Student: A tryptophan sits on a helix at this binding site, amid a surface rich in acidic residues. The target is the pre-rRNA-processing protein TSR2 homolog from Strongyloidea, and the binder is an antibody Fv.

Target: MASETVYPQEWKQVVDRVIVSWSGYQLGVDFSSGGPETLAKDEWFKEVVAEYIFTARGLKAEDLEDWLNNVLYTEFNLILEDDSVYPTAVFFLEALGYV

Starting design: VH: DVQLQESGPSLVKPSQTLSLTCSVTGDSVSSGQWSWIRKFPGNRLEYMGYVNNIGSTGYNPSLKSRISITRDTSKNQYYLDLNSVTTEDTATYYCANQSGSYWGQGTLVTVSA VL: DIVLTQSPATLSVTPGNSVSLSCRASQSVKHNVHWYQQKSHESPRLLIKFTRFRASGIPSRFSGSGSGTDFTLSINSVETEDFGMYFCQQIDKKPPTFGGGTKLEIK

Predicted complex (target, then binder):
């Protein structure tokens, strides 16, 4: 199955707005924490978050938090110590309910 | 272009320290996480450890008493030291970034008397 | 350590046909599996991140699926440049561990 067809554009717009508003994450992007490909990784991250959340049935906030931390660490060399990952995960899951 | 290249001896005697250098171009060693991985004869891969952007390290517990990973940000290099080697440490050693997107070409190190 | 078991050890295929390579974990690693290709005398090449997301520059004929303990790399319409070794890696639990590999060879 092609991944491009699994979520509506409305959901992608919500995900983009949340990530753009995520100050700890955006600071990492601004400092190129993912290396020379950080901007490409930022676009990839938005797509992957949208797909993962939309397709993962029964996803709990703690599971999404763990997944987000793993991606941020692995791809962006980021450990966000401002405690923002869990509230962001909760917000994504609540927002999904309105799509 | 990010490029990594390993350098160091190809032959090390038992009980000695294996020391390797990874030279990084196209990215800064101070801005990411950098790893060492080795491949044994028979195609078994082992993650050895990393050094991160603030100089903190994490090591595979199987190696923790023998391994040290360090960096020199002015030379844009990071290093592997593996102490007290035996013939079981014969492997191809790779440096790689943490995401696995960039690898060096690998260097075969043989441990033999 | 989490053990990853890859099967089959060797897979023979005629170019143009499709194949599936299996990776099984000794305990759940959720969606935290990467796939690498390694050809003779080359370094590993990252193909798939986090179970199903292709790395930059990887052709769409490569895809990944699975979760928990069972993971699959699929190659649709195998090309001659695809022959070589394939490794799965889990990054859920420390230390990261690799499977023993599957050799993809021409039939």
């Amino acid at each position: 199955m092609a991944s491009e067809t699994v979520y509506p554009q409305e959901w992608k717009q919500v995900v983009d707005r949340v990530i753009v508003s995520w100050s700890g994450y955006q600071l990492g992007v601004d400092f190129s924490s993912g290396g020379p490909e950080t901007l490409a990784k930022d676009e990839w991250f938005k797509e992957v978050v949208a797909e993962y959340i939309f397709t993962a049935r029964g996803l709990k906030a703690e599971d999404l938090e763990d997944w987000l931390n793993n991606v941020l660490y692995t791809e962006f060399n980021l450990i966000l110590e401002d405690d923002s990952v869990y509230p962001t995960a909760v917000f994504f899951l609540e927002a999904l309910g309105y799509v | 272009d990010v490029q990594l290249q390993e350098s160091g001896p190809s032959l090390v005697k038992p009980s000695q320290t294996l020391s390797l250098t990874c030279s990084v171009t196209g990215d800064s060693v101070s801005s990411g996480q950098w790893s060492w991985i080795r491949k044994f004869p028979g195609n078994r891969l082992e993650y050895m450890g990393y050094v991160n952007n603030i100089g903190s390290t994490g090591y595979n517990p199987s190696l923790k008493s023998r391994i040290s990973i360090t960096r020199d940000t002015s030379k844009n290099q990071y290093y592997l030291d593996l102490n007290s080697v035996t013939t079981e440490d014969t492997a191809t050693y790779y440096c790689a970034n943490q995401s696995g997107s960039y690898w060096g070409q690998g260097t075969l190190v043989t441990v033999s008397a | 350590d989490i053990v990853l078991t890859q099967s089959p050890a060797t897979l023979s295929v005629t170019p143009g046909n499709s194949v599936s390579l299996s990776c099984r974990a000794s305990q759940s690693v959720k969606h935290n599996v990467h796939w690498y290709q390694q050809k003779s005398h080359e370094s590993p090449r990252l193909l798939i991140k986090f179970t199903r997301f292709r790395a930059s520059g990887i052709p769409s004929r490569f895809s990944g699926s699975g979760s928990g303990t069972d993971f699959t790399l699929s190659i649709n319409s195998v090309e001659t440049e695809d022959f070589g070794m394939y490794f799965c890696q889990q990054i859920d639990k420390k230390p990261p561990t690799f499977g023993g590999g599957t050799k993809l060879e021409i039939k």

How do they meet?

Tutor: Every structure and outcome here is a computational prediction, judged at the interface rather than measured. Numbering runs sequentially along each chain, and antibody residues are marked heavy or light.

The light chain lies across the target's helices, where light K49 and F50 rest against that tryptophan, W44. The heavy chain reaches target Y73 and T74, along with loop residues P36, E37 and N77.

Student: What happens in the first trial, light R54F?

Tutor: Predicted affinity decreases. The arginine, in CDR-L2, only grazes target W44, yet with phenylalanine the antibody cannot be placed reliably. So faint a contact doesn't explain the loss. The starting design remains the current lead.

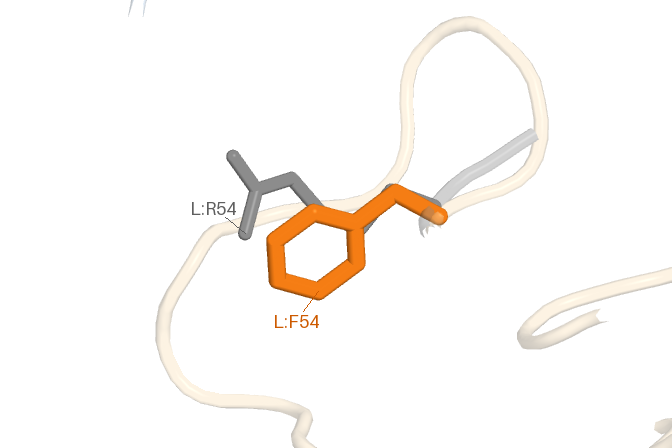
Light R54F, with the old side chain gray and the new one orange; target residues are blue in close-ups, but none is near enough to appear here. Here and below, any dashes link polar atoms that lie close in one sampled model; the description keeps to bonds found in a majority of the models.

Student: And its neighbor, with light F53L?

Tutor: That is predicted to bind far worse. The phenylalanine lies against target V48 and E51, while the leucine variant has no dependable pose. Leucine is also hydrophobic, so the ring's broad, flat shape probably matters on this helix.

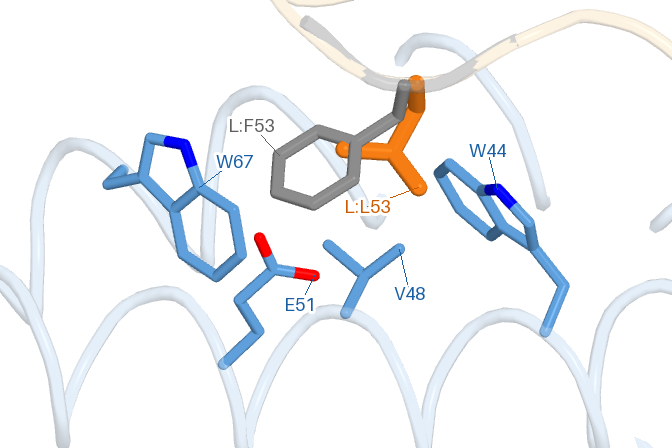
Light F53L laid onto the earlier design's pose, with target W44, V48, E51 and W67.

Student: What does heavy S31Y do?

Tutor: It is computed to be strongly unfavorable. This CDR-H1 serine sits at the fringe of target S33 and N77, and tyrosine leaves the docking uncertain. There may be too little room for a large ring, though the contacts don't establish that.

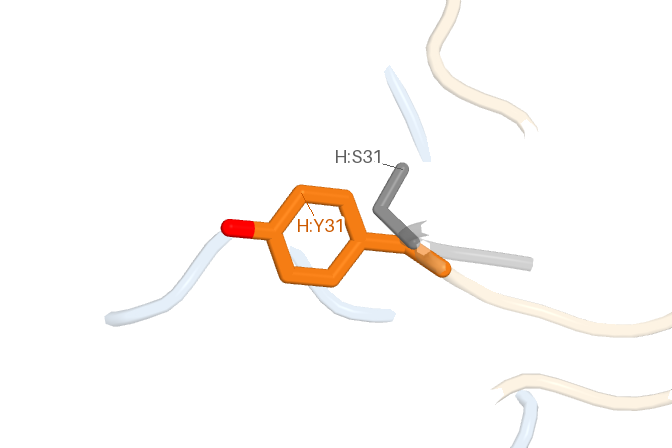
Heavy S31Y laid onto the earlier design's pose, with no target residue close enough to draw.

Student: How about light R52Q?

Tutor: Predicted affinity increases greatly, and this becomes the current lead. The CDR-L2 arginine presses against target E51, forms a salt bridge with it and hydrogen-bonds to target T55. Glutamine hardly reaches either, but light F53 gains packing against target Y52.

Perhaps the shorter, neutral side chain lets the neighboring ring settle better. A salt bridge can be worth less than it looks, because both charges must shed water to form it.

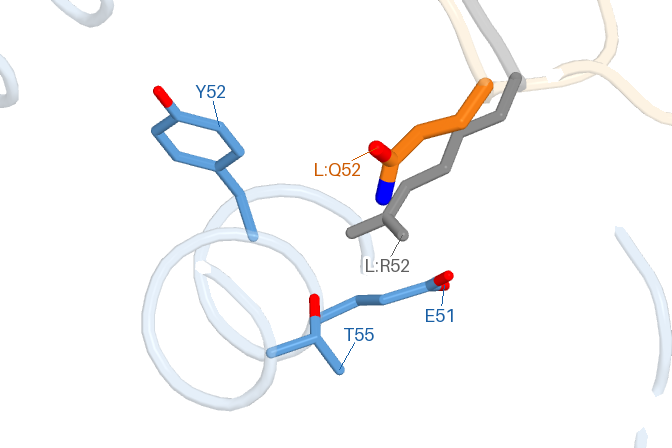
Light R52Q beside target E51, Y52 and T55.

Student: With that swap carried forward, what about light H31F?

Tutor: It is predicted to diminish binding sharply. In the current lead, this CDR-L1 histidine both leans on target Y52 and hydrogen-bonds to it. Phenylalanine yields no trustworthy complex. It offers a ring without polar atoms, which suggests that the hydrogen bond or histidine's smaller size is important.

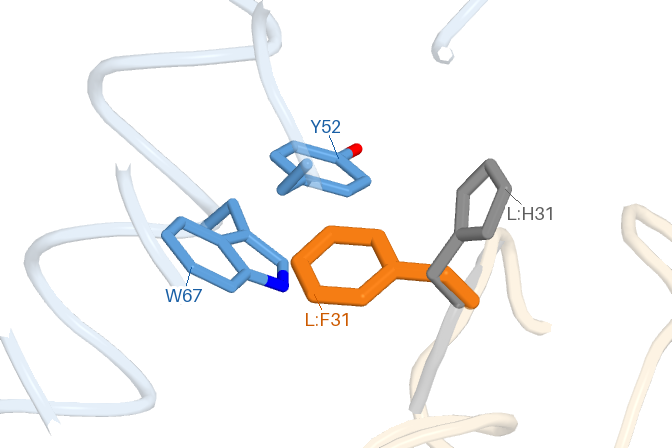
Light H31F laid onto the earlier design's pose, with target Y52 and W67.

Student: What comes of heavy D27I?

Tutor: The variant is predicted to bind much worse. The CDR-H1 aspartate rests on target P36. Isoleucine covers both target G35 and P36, and heavy S31 gains a backbone hydrogen bond to target N77. These added contacts leave the decline unexplained.

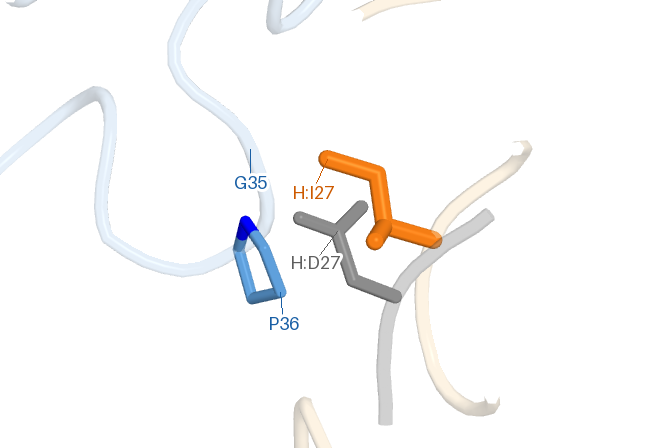
Heavy D27I beside target G35 and P36.

Student: And light F50Y?

Tutor: Predicted affinity decreases steeply. This CDR-L2 phenylalanine nestles among target W44, N70, V71 and T74, and with tyrosine no convincing pose emerges. The only addition is a hydroxyl, so I infer that this snug, largely nonpolar spot tolerates a polar group poorly.

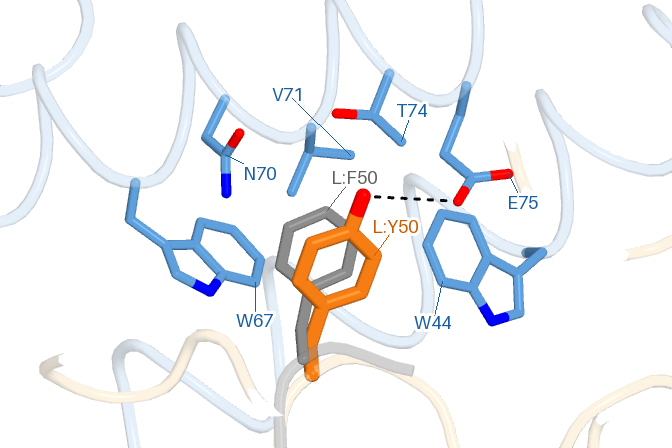
Light F50Y among target W44, W67, N70, V71, T74 and E75.

Student: How does heavy Y50H fare?

Tutor: Predicted binding is about the same, so the swap isn't kept. Either ring at this CDR-H2 position only brushes target Y73. Elsewhere, heavy S31 gains a hydrogen bond to target N77, and heavy Q33 adds bonds to target N77 and the Y73 backbone. Meanwhile, heavy V2 comes off target P36 and heavy Q98 off target T74. The gains and losses may cancel.

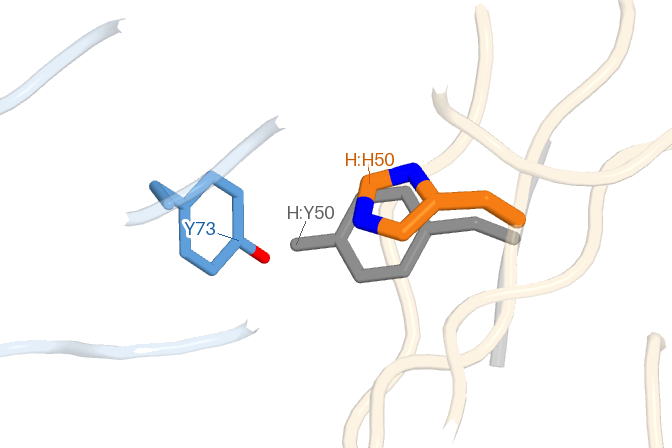
Heavy Y50H near target Y73.

Student: What about heavy S99K, in CDR-H3?

Tutor: It is computed to be unfavorable. Serine sits against target T74. With lysine the antibody docks differently, and the new residue meets the end of the target chain, bonding backbone to backbone with G97 and lying against Y98. A positive charge might seem suited to an acidic target, but this long side chain may not fit where serine does.

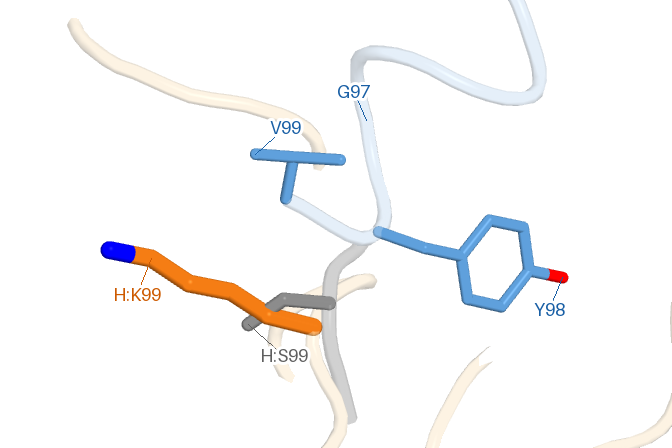
Heavy S99K with the old binder laid onto the new pose, showing target G97, Y98 and V99.

Student: What is the result for light H34Y?

Tutor: Predicted affinity is essentially unchanged, and the current lead stands. The CDR-L1 histidine skims target T74, whereas tyrosine hydrogen-bonds to target E75. That bond may only repay the cost of displacing water from the glutamate.

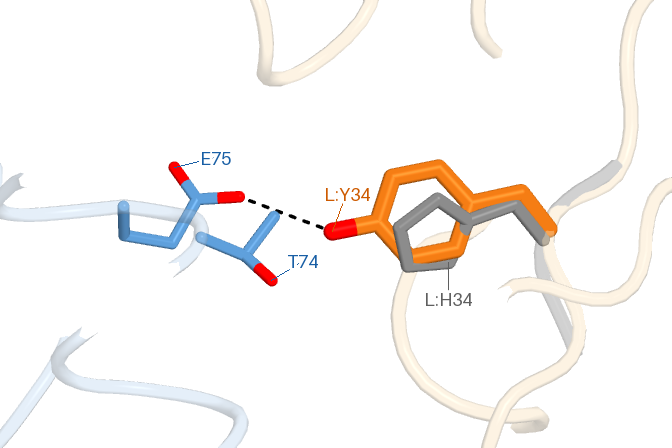
Light H34Y beside target T74 and E75.

Student: And heavy Q98L?

Tutor: This swap is predicted to diminish binding greatly. The CDR-H3 glutamine lies on target T74, but leucine holds no lasting contact. Its neighbor, heavy S99, picks up hydrogen bonds to target K41 and packing against target E75, and light D92 moves away from the like charge of target D66. Apparently that rearrangement doesn't make up for the glutamine.

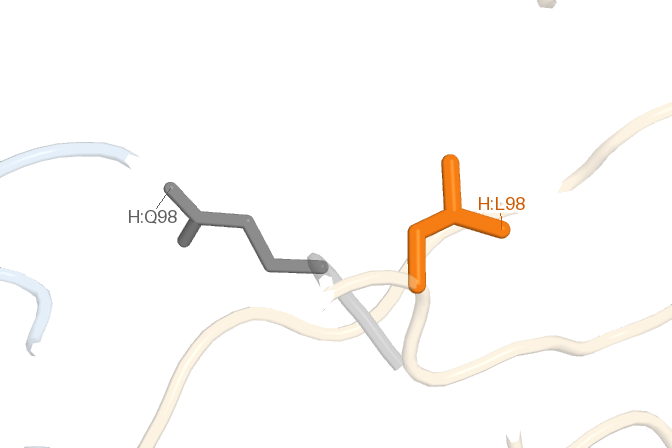
Heavy Q98L with the old binder laid onto the new pose and no target residue near enough to draw.

Student: What does heavy G32Q do?

Tutor: It is predicted to boost binding, and it joins light R52Q in the current lead. The CDR-H1 glycine scarcely meets target N77, while glutamine reaches over to lie against target G35. A target glycine leaves its backbone accessible, so the added side chain plausibly fills space along that loop. The gain comes even though heavy D1 now sits near another acid, target E37.

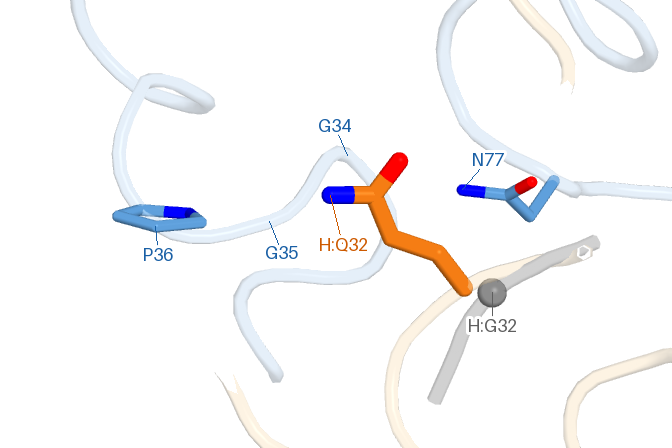
Heavy G32Q with target G34, G35, P36 and N77.

Student: How does heavy Q98L behave on this background?

Tutor: It is predicted to bind worse. Here glutamine and leucine both rest against target Y73 and T74. Heavy S31 and Q33 gain hydrogen bonds around target N77, and heavy D1 and light D92 move clear of nearby target acids. However, light F50 loses its contact with target T74, which may contribute to the decline.

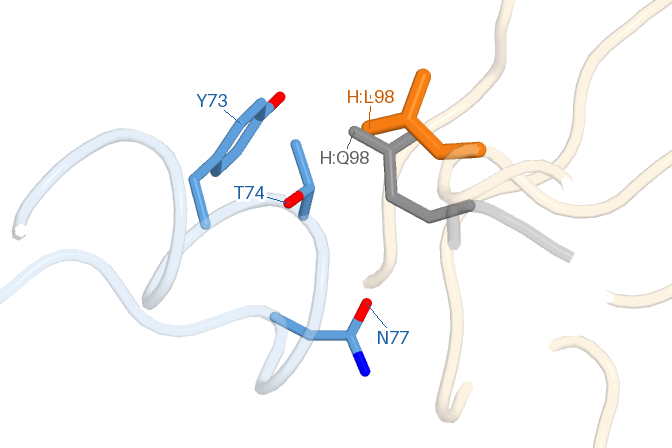
Heavy Q98L beside target Y73, T74 and N77.

Student: What about light F50Q?

Tutor: That is computed to be highly unfavorable. The phenylalanine now touches target E75 as well as W44, N70, V71 and T74, and glutamine gives no reliable placement. Together with the tyrosine trial, this suggests a need for a wholly nonpolar ring.

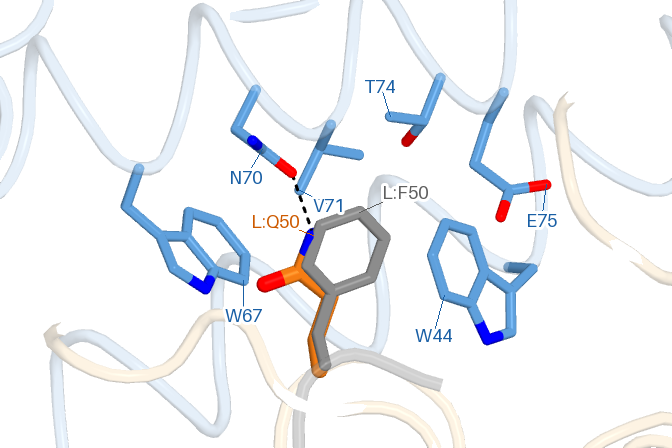
Light F50Q among target W44, W67, N70, V71, T74 and E75.

Student: And light D92Y, in CDR-L3?

Tutor: The design is predicted to bind better and becomes the current lead. Aspartate puts a negative charge near target D66, whereas tyrosine hydrogen-bonds to it. Light K30 also gains a salt bridge to target D63, light I91 gains a backbone hydrogen bond to target N70, and heavy D1 is no longer close to target E37. Trading repulsion for a neutral donor is the likely benefit.

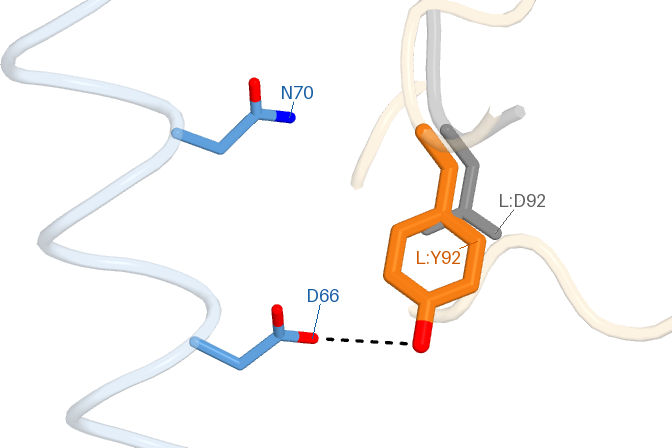
Light D92Y beside target D66 and N70.

Student: With that tyrosine in place, what does heavy Q98L give?

Tutor: Predicted affinity decreases. Leucine keeps glutamine's packing on target Y73 and T74, and heavy S31 and Q33 again add hydrogen bonds. But heavy Q32 leaves target G35, light F50 leaves target T74, and light K30 loses its salt bridge to target D66. Leucine is unfavorable in the predictions on every background tried, so the polar glutamine may help position the surrounding loops.

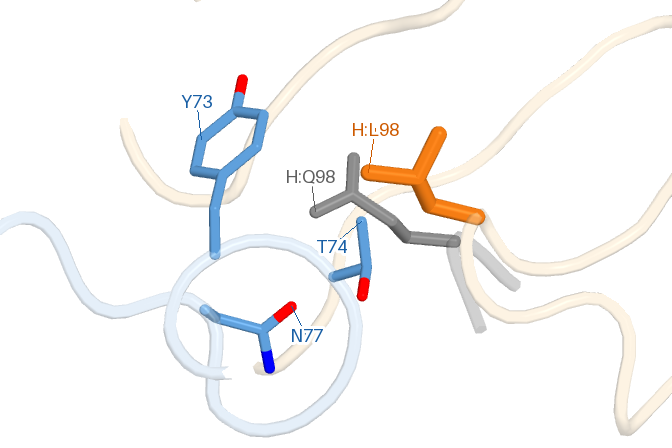
Heavy Q98L with target Y73, T74 and N77.

Student: How about light V29A?

Tutor: It is computed to be about neutral and isn't carried forward. Neither side chain at this CDR-L1 position keeps in touch with the target. Light H31 gains a backbone hydrogen bond to target W67 and light I91 settles against target T74, with no evident net benefit.

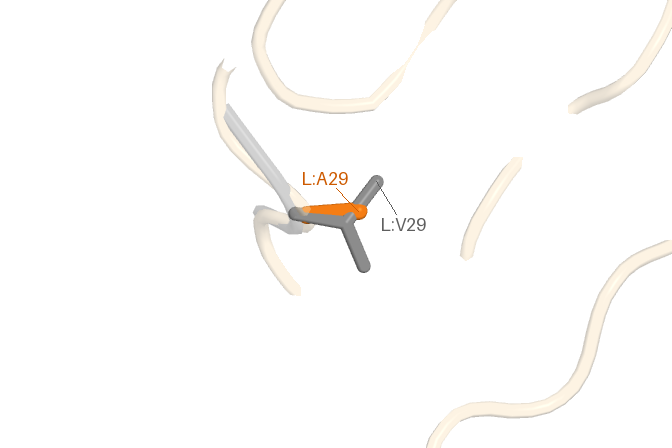
Light V29A, with no target residue close enough to show.

Student: Which design comes out best overall?

Tutor: The one carrying heavy G32Q + light R52Q + light D92Y. It is predicted to bind far better than the start, and its interface is modelled with confidence.

Final design: VH: DVQLQESGPSLVKPSQTLSLTCSVTGDSVSSQQWSWIRKFPGNRLEYMGYVNNIGSTGYNPSLKSRISITRDTSKNQYYLDLNSVTTEDTATYYCANQSGSYWGQGTLVTVSA VL: DIVLTQSPATLSVTPGNSVSLSCRASQSVKHNVHWYQQKSHESPRLLIKFTQFRASGIPSRFSGSGSGTDFTLSINSVETEDFGMYFCQQIYKKPPTFGGGTKLEIK

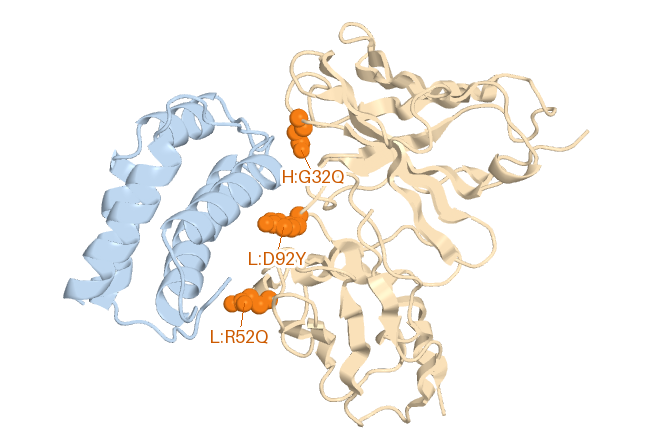
The whole final complex, with the target pale blue, the binder pale orange and the side chains that differ from the start as orange spheres.

Student: So what does this target want from a binder?

Tutor: The predictions favor phenylalanine at light 50 and 53, covering the helical surface around target W44, V48 and V71. They also favor histidine at light 31, which can both pack against and hydrogen-bond to target Y52.

Around that core, they favor neutral polar groups: glutamine at light 52, at heavy 32 against the target's glycine loop, and at heavy 98 against target Y73 and T74, plus tyrosine at light 92 facing target D66. Light K30 and K49 supply salt bridges to target acids, and light N32, heavy Q33 and heavy Y102 supply hydrogen bonds, though no trial tests them.

The predictions argue against polarity at light 50, an acid facing target D66, bulky replacements for the serines at heavy 31 and 99, and hydrophobic replacements at heavy 27, heavy 98 or light 54. Positive charge needs the right location even on this acidic surface, and an extra contact alone is no guarantee of higher predicted affinity.